Scientist: This site on SufE, a bacterial cysteine desulfuration protein, mixes small alanines, aromatic rings and polar groups on a largely helical surface. How does an antibody Fv cover the greasy parts while satisfying the polar ones?

The target is: MQTLEEKKTELTAKLKQIPNKDERLKFIIEQGKAMPPMADKFKIDQFLVKGCISKAWLFPQLKDGRILFHADSEAMIVKGIIAILLQVYSEATPEEVLQEDGSFLADVGVTEHLSMNRRNGLANVLKMIQAYATAFKAQS

The starting design is: VH: QVQLQESGPGLVKPSETLSLTCTVSGFTDPKPLRHWVRQAPGKGLEWLGVILVNDVKIYNTPFTSRLTISVDTSKNQFSLKLSSVTAADTAVYYCARQAGGFRWHWGQGTLVTVSS VL: EIVLTQSPDFQSVTPKEKVTITCRASQSVSSHLHWYQQKPDQSPKLLIKHASTLLSGIPSRFSGSGSGTDFTLTINSLEAEDAATYYCQQNNSLRLTFGQGTKLEIK

A model of the two together, with the target as the first chain:
Amino acid sequence: MQTLEEKKTELTAKLKQIPNKDERLKFIIEQGKAMPPMADKFKIDQFLVKGCISKAWLFPQLKDGRILFHADSEAMIVKGIIAILLQVYSEATPEEVLQEDGSFLADVGVTEHLSMNRRNGLANVLKMIQAYATAFKAQS
Amino acid sequence: QVQLQESGPGLVKPSETLSLTCTVSGFTDPKPLRHWVRQAPGKGLEWLGVILVNDVKIYNTPFTSRLTISVDTSKNQFSLKLSSVTAADTAVYYCARQAGGFRWHWGQGTLVTVSS
Amino acid sequence: EIVLTQSPDFQSVTPKEKVTITCRASQSVSSHLHWYQQKPDQSPKLLIKHASTLLSGIPSRFSGSGSGTDFTLTINSLEAEDAATYYCQQNNSLRLTFGQGTKLEIK
Repeated sequence: MQTLEEKKTELTAKLKQIPNKDERLKFIIEQGKAMPPMADKFKIDQFLVKGCISKAWLFPQLKDGRILFHADSEAMIVKGIIAILLQVYSEATPEEVLQEDGSFLADVGVTEHLSMNRRNGLANVLKMIQAYATAFKAQS
Repeated sequence: QVQLQESGPGLVKPSETLSLTCTVSGFTDPKPLRHWVRQAPGKGLEWLGVILVNDVKIYNTPFTSRLTISVDTSKNQFSLKLSSVTAADTAVYYCARQAGGFRWHWGQGTLVTVSS
Repeated sequence: EIVLTQSPDFQSVTPKEKVTITCRASQSVSSHLHWYQQKPDQSPKLLIKHASTLLSGIPSRFSGSGSGTDFTLTINSLEAEDAATYYCQQNNSLRLTFGQGTKLEIK
């Protein structure tokens, strides 16, 4: 099982090899399409990411000491960015999640595809990930 | 030693809002989970919800439209509001605090009766 | 939602006998299953965390076992003070659920 840091390193390397902004956008959209849609029963206000202009949902499941994150969004660019986040954060221990602030997204140019309002929504996704990991760590 | 105490009106009229406050005293973990649980007379325990760090809230499904849990860190308090109450909301209400290492602290409980 | 079903709902037991209470989860909760004791007019008290870990100060006659979906609380030699209602509780997700409770009475 790869660590969060190993997954981040691999994903960062892949993203930095993308030659331009248009190809990076295509990669992001592909990631959103590859992420399975969330069942409608989980698209409830409780899992809604607050402050997002486009609706996005995020919920966690603890499985064998690792957090499995599930997500969806009405906007494909948002879904794609969350899919990229989850390639790093999902199936990681709460401790690993809490040590990662998500700044790598800016470092690889992913946030260039977001308006200021959608960057605020992304910050709320990261806050939600942190809150879930904090809670699962407290329950250990 | 951490202690929790529920406070608020013991009698609430139907259709109004039930409002309770939990005051925490003693040494506290900086990132605790703050729960509300209730127990109707003669019935089992029913989890209502929890407030996590960063103002992230998780409510039990039947309560998602009526329940609000909030924190006032300056007063070391957290609160419950349950709107549009009926007689079915009559229960003993407990606040509970969960800290790292699966450490739990429960309040003593407060009975709230919903009656005309 | 993860439903916890306890068995039995109530039991009348002679002192010194072995008591077994079961808890079945509607889906796997791994070892994230905990047991509480509640006496009349009191707050719940945690006895066992993570299926089998006995909390400090809890008598050794209490034990827990199981993982996944099937869990057992055992009291090896019941004492009069053990008359109470017992609840299992899961936190495999951040949405907590309790079993319906098992009331033990002393004959």

Colleague: All structures and binding effects here are model predictions, and experiments could show otherwise. H: and L: mark the antibody's heavy and light chains, each numbered sequentially, while unprefixed residues belong to SufE.

Scientist: What does the first round, H:Pro32Ala/H:Ile58Val/L:Arg95Pro, do?

Colleague: It is predicted to weaken binding greatly, so the start remains the incumbent. Originally, H:Ile58 rests against Gln46 and L:Arg95 hydrogen-bonds to it, while H:Pro32 has no steady contact. The variant cannot be placed reliably, and no single replacement can be blamed.

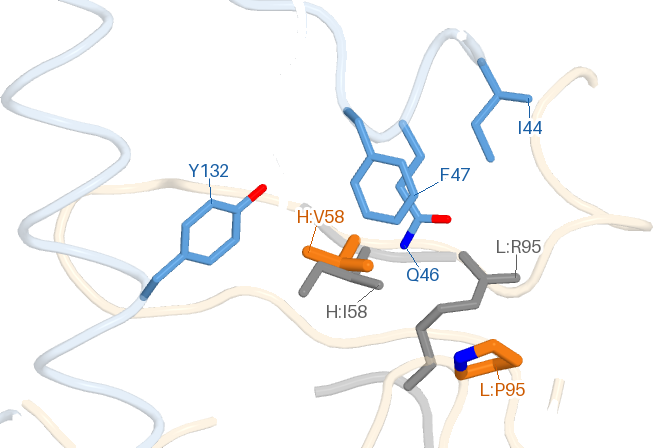
H:Ile58Val/L:Arg95Pro is laid onto the earlier pose near Gln46 and Phe47, with old side chains gray, new ones orange and target residues blue. Dashes in these pictures mark polar contacts in a single prediction; the text counts only contacts that most of the models share.

Scientist: And L:His50Tyr/L:Leu94Ile?

Colleague: Predicted affinity decreases sharply. L:His50 bonds to the Gln139 backbone, and L:Leu94 lies against Tyr132, Ala135 and Phe136. A larger ring or a shifted branch might fit poorly, but there is no dependable pose to check.

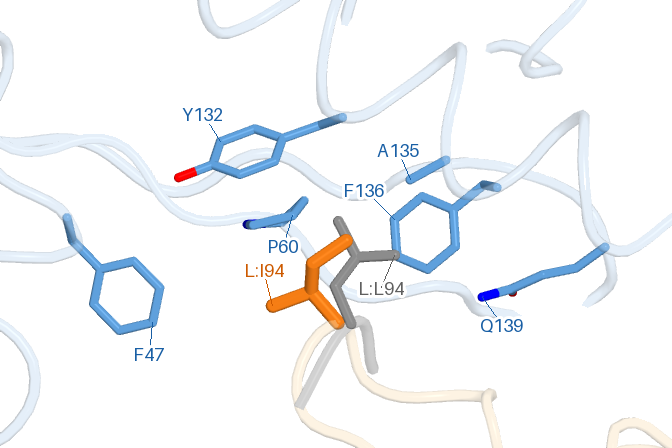
L:Leu94Ile is shown with Tyr132, Ala135 and Phe136.

Scientist: What about H:Leu52Thr/H:Gly101Ala/L:Arg95Leu?

Colleague: That is expected to hurt badly. In the incumbent, H:Leu52 covers Ala131, Tyr132 and Ala135, H:Gly101 grazes Ala138 and Ser140, and L:Arg95 bonds to Gln46. The variant's placement is uncertain, leaving the cause open.

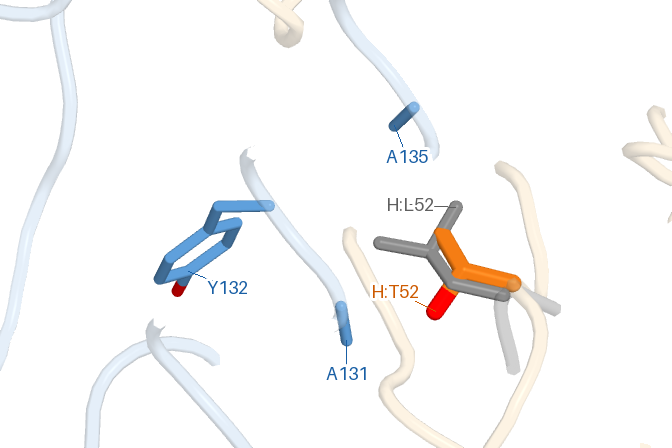
H:Leu52Thr appears beside Ala131, Tyr132 and Ala135.

Scientist: How does H:Gly100Glu, in CDR-H3, fare?

Colleague: Predicted affinity increases, making this the incumbent. Glycine only brushes Ala138, whereas glutamate reaches Lys137 and forms a salt bridge. Pairing those opposite charges plausibly explains the gain.

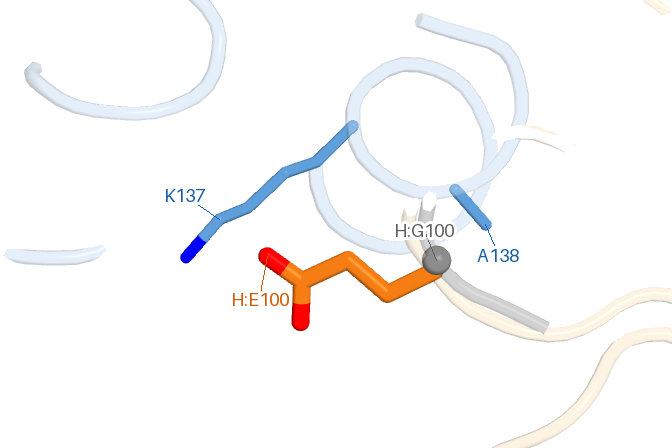
H:Gly100Glu is shown with Lys137 and Ala138.

Scientist: What does L:His50Tyr do alone?

Colleague: It is predicted to destabilize the complex, so histidine stays in CDR-L2. Tyrosine keeps the bond to the Gln139 backbone but loses the Ser140 contact, and H:Phe102 loses its hold on Ala138 and Gln139. The bigger ring may disturb how both chains meet the target's end.

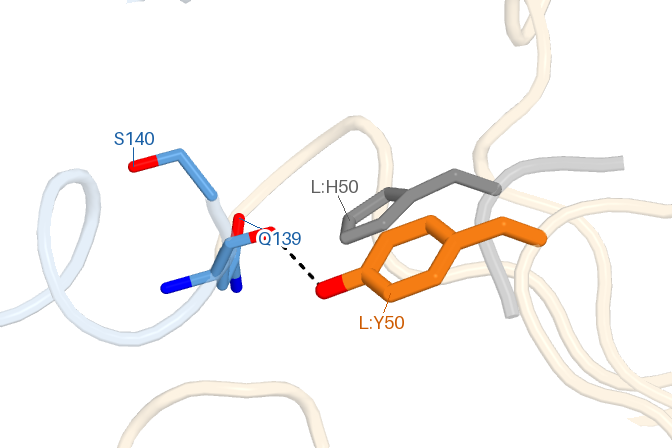
L:His50Tyr appears beside Gln139 and Ser140.

Scientist: And L:Arg95Leu by itself, in CDR-L3?

Colleague: It is predicted to strengthen binding greatly and is carried forward. Arginine's hydrogen bond to Gln46 gives way to leucine packing against Phe47. Covering an aromatic ring probably repays more than a polar bond that competes with water. This suggests that the third round's trouble involves its heavy-chain replacements.

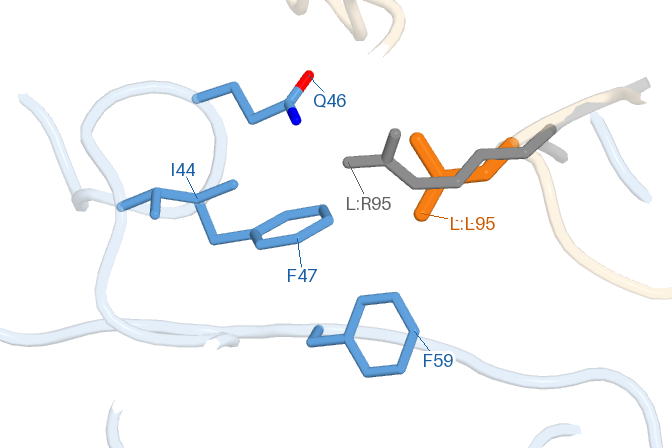
L:Arg95Leu is shown with Gln46 and Phe47.

Scientist: What happens with H:Leu52Asn, in CDR-H2?

Colleague: Predicted affinity decreases steeply, so leucine stays. It sits against Ala131, Tyr132 and Ala135, while asparagine hardly meets the helix. Neighboring H:Val53 also loses its packing, and H:Asn54 its bond to the Lys127 backbone. An amide seems a poor match for this nonpolar patch, despite its similar size.

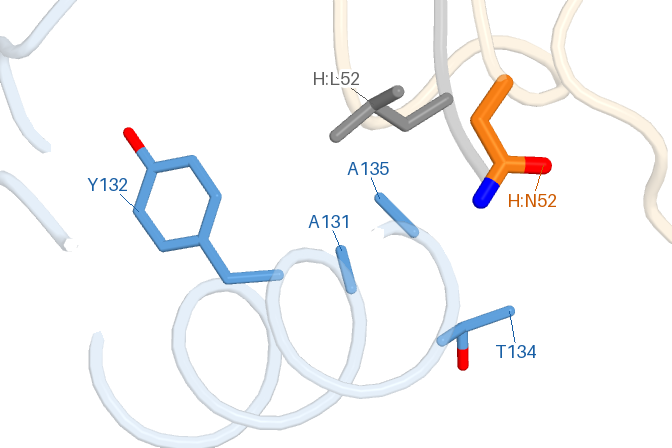
H:Leu52Asn appears with Ala131, Tyr132, Thr134 and Ala135.

Scientist: How about H:Leu33His/L:Ser93Tyr?

Colleague: The pair is expected to hurt severely and is dropped. H:Leu33 contacts Ala135 and Gln139, while L:Ser93 skims Pro60 and Phe136. Either new ring could crowd the interface, but without a trustworthy pose that is conjecture.

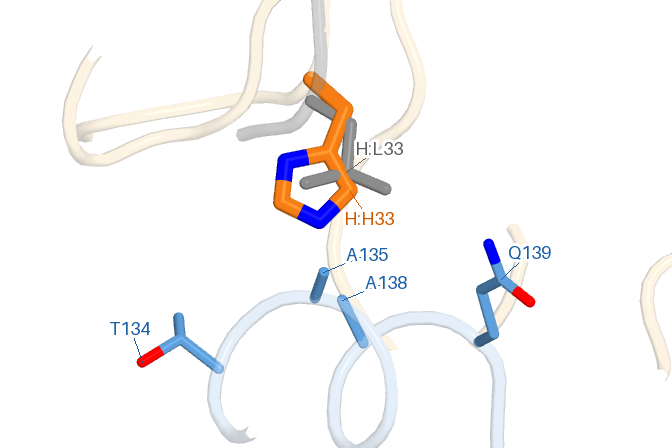
H:Leu33His is shown near Ala135, Ala138 and Gln139.

Scientist: And H:Lys57Thr/H:Phe102Ser?

Colleague: Together they are predicted to stabilize the complex, and both join the incumbent. H:Thr57, like the lysine, only grazes Gln46. H:Ser102 trades packing against Gln139 for hydrogen bonds to the backbones of Ala138 and Gln139. H:Gly101 also bonds to Ala138, and H:Thr61 and H:Thr64 engage Gln46. Neither replacement can take sole credit.

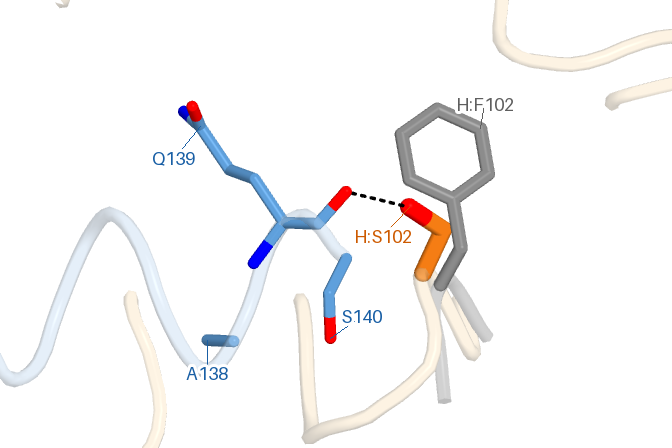
H:Phe102Ser appears with Ala138, Gln139 and Ser140.

Scientist: Does H:Ile58Leu, in CDR-H2, matter?

Colleague: Predicted affinity is essentially unchanged, so the incumbent stands. Leucine lies against Phe47 and Tyr132 instead of Gln46, and H:Val56 gains Tyr132. However, H:Thr61 and H:Thr64 release Gln46, and L:His32 loses a bond to Leu62. The gains and losses may cancel.

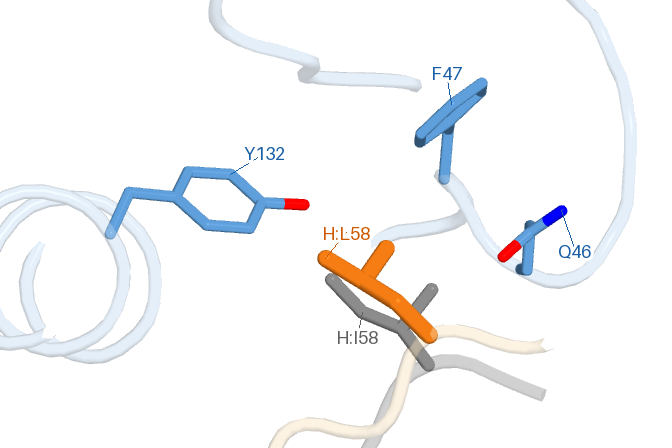
H:Ile58Leu is shown with Gln46, Phe47 and Tyr132.

Scientist: What about H:Ile58Glu?

Colleague: It is predicted to weaken binding sharply and is discarded. Glutamate exchanges the Gln46 packing for a hydrogen bond to Tyr132, and contacts even appear elsewhere, so contacts alone do not explain the drop. Stripping water from a charge near aromatic rings may cost more than the bond returns.

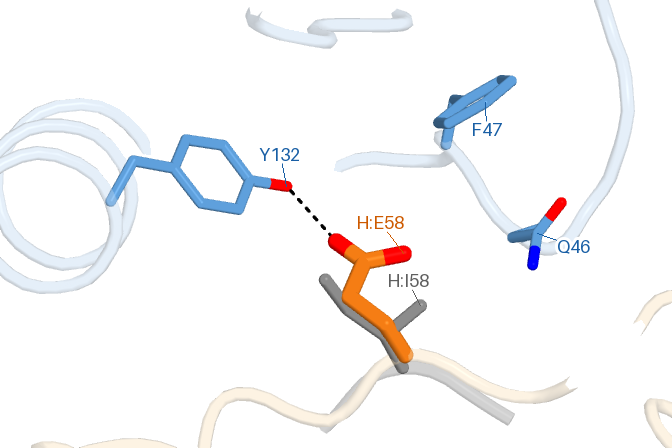
H:Ile58Glu appears beside Gln46, Phe47 and Tyr132.

Scientist: How does H:Leu33Tyr, in CDR-H1, fare?

Colleague: A large decrease in affinity is predicted, and leucine remains. Leucine covers Ala135 and Ala138, whereas tyrosine meets Thr134 and Ala138. Alanines let a partner approach the helix closely, so the ring may be too bulky to settle over Ala135.

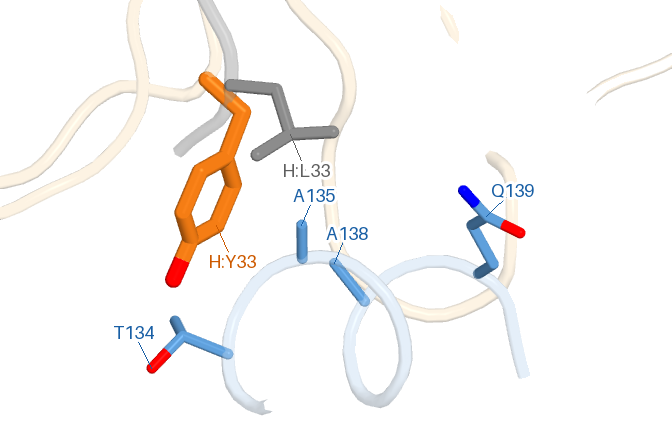
H:Leu33Tyr is shown with Thr134, Ala135 and Ala138.

Scientist: And H:Glu100Leu/L:His32Ser/L:Asn91Ser?

Colleague: Predicted binding holds about level, and the incumbent is kept. H:Leu100 leans on Lys137, as glutamate does in the incumbent's model, where the salt bridge is absent. L:Ser32 nearly lets go of Leu62, while L:Ser91 keeps a hydrogen bond to Gln139 but loses the packing. Those lost contacts may be dispensable, or the replacements may offset each other.

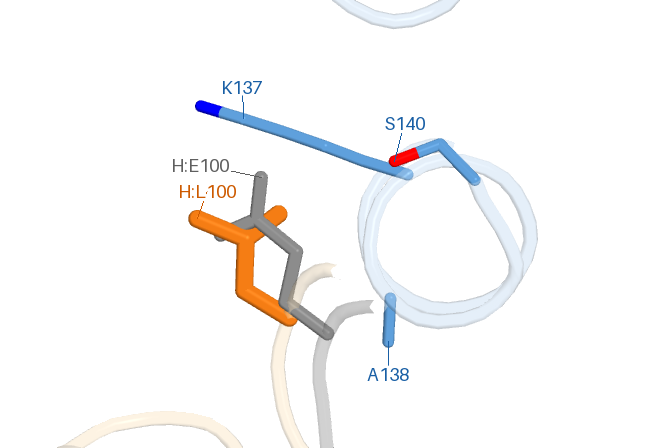
H:Glu100Leu appears with Lys137, Ala138 and Ser140.

Scientist: What does the framework replacement L:Lys49Glu do?

Colleague: It is expected neither to help nor to hurt, and is not adopted. Lysine's bond to the Ser140 backbone disappears, glutamate finds no steady partner, and heavy-chain contacts reshuffle. That bond seems to contribute little.

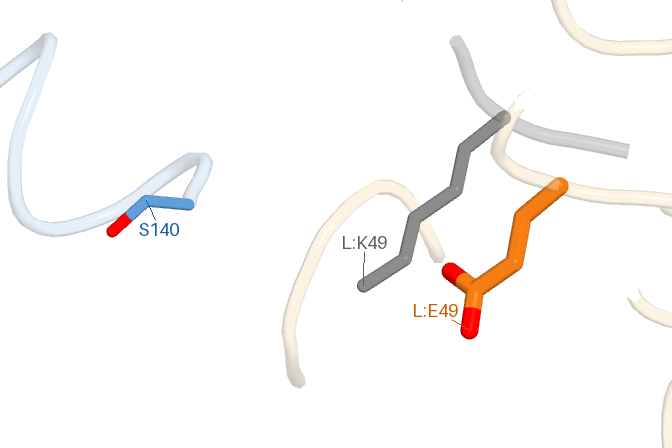
L:Lys49Glu is shown beside Ser140.

Scientist: How about H:Tyr59Leu/H:Glu100Asp?

Colleague: This round is predicted to destabilize the complex, so neither is kept. H:Leu59 preserves the bond to Gln46, which uses the antibody's backbone. H:Asp100 loses Lys137 and merely brushes Ala138, while H:Thr61 and H:Thr64 leave Gln46. Aspartate may be too short, though its effect is not isolated.

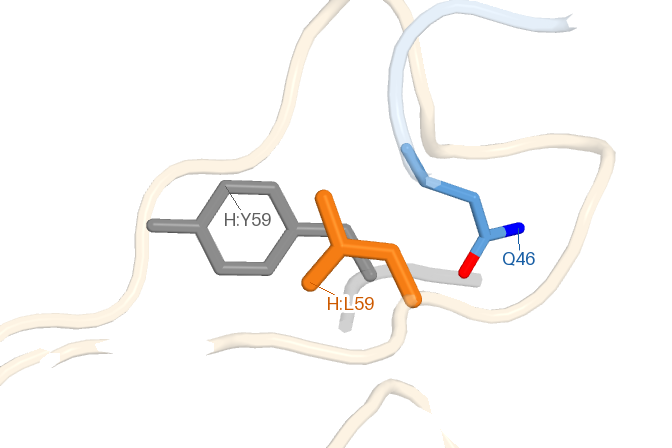
H:Tyr59Leu appears beside Gln46.

Scientist: And H:Ile58Leu/H:Ser102Phe/L:Asn91Ser?

Colleague: The combination is expected to help and becomes the incumbent. H:Leu58 moves from Gln46 onto Phe47 and Tyr132. H:Phe102 keeps the backbone bond to Ala138, and both it and L:Ser91 rest against Gln139 without their predecessors' hydrogen bonds to it. H:Gln98 now bonds to Gln139, though some bonds elsewhere disappear. Since H:Ile58Leu alone is neutral, the gain seems to require at least one of its companions.

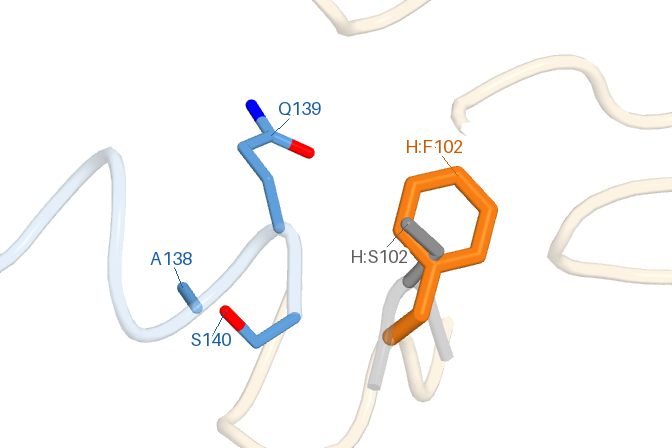
H:Ser102Phe is shown with Ala138, Gln139 and Ser140.

Scientist: Which design is best overall?

Colleague: This incumbent, which has a confidently modelled interface and is predicted to bind far more strongly than the start. It carries H:Lys57Thr/H:Ile58Leu/H:Gly100Glu/L:Asn91Ser/L:Arg95Leu, with H:Phe102 as it began.

Its sequence is: VH: QVQLQESGPGLVKPSETLSLTCTVSGFTDPKPLRHWVRQAPGKGLEWLGVILVNDVTLYNTPFTSRLTISVDTSKNQFSLKLSSVTAADTAVYYCARQAEGFRWHWGQGTLVTVSS VL: EIVLTQSPDFQSVTPKEKVTITCRASQSVSSHLHWYQQKPDQSPKLLIKHASTLLSGIPSRFSGSGSGTDFTLTINSLEAEDAATYYCQQSNSLLLTFGQGTKLEIK

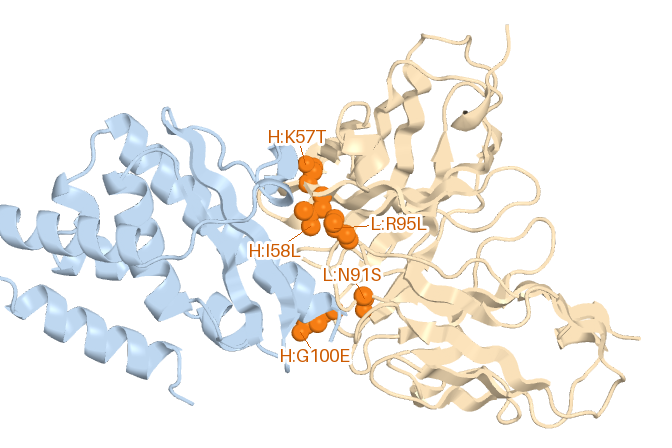
The whole complex shows SufE in pale blue and the antibody in pale orange, with side chains that differ from the start as orange spheres.

Scientist: So what does this target want from a binder?

Colleague: The predictions favor medium-sized aliphatic side chains along the helix face from Ala131 to Ala138, supplied by H:Leu33, H:Leu52 and L:Leu94, with H:Val53 and H:Val56 alongside. They also favor nonpolar residues near Phe47. H:Leu58 covers that ring, and L:Leu95 brings the largest predicted gain, although its own contact does not persist in the final model.

Around that core, they favor a side chain long enough to reach Lys137, such as H:Glu100, and hydrogen bonds to the target's backbone from H:Asn54, H:Gln98, H:Phe102 and L:His50. They disfavor an amide in place of H:Leu52, a negative charge at H:58, and tyrosine at H:33 or L:50. An added hydrogen bond does not by itself mean higher predicted affinity, because the side chain must also suit its surroundings.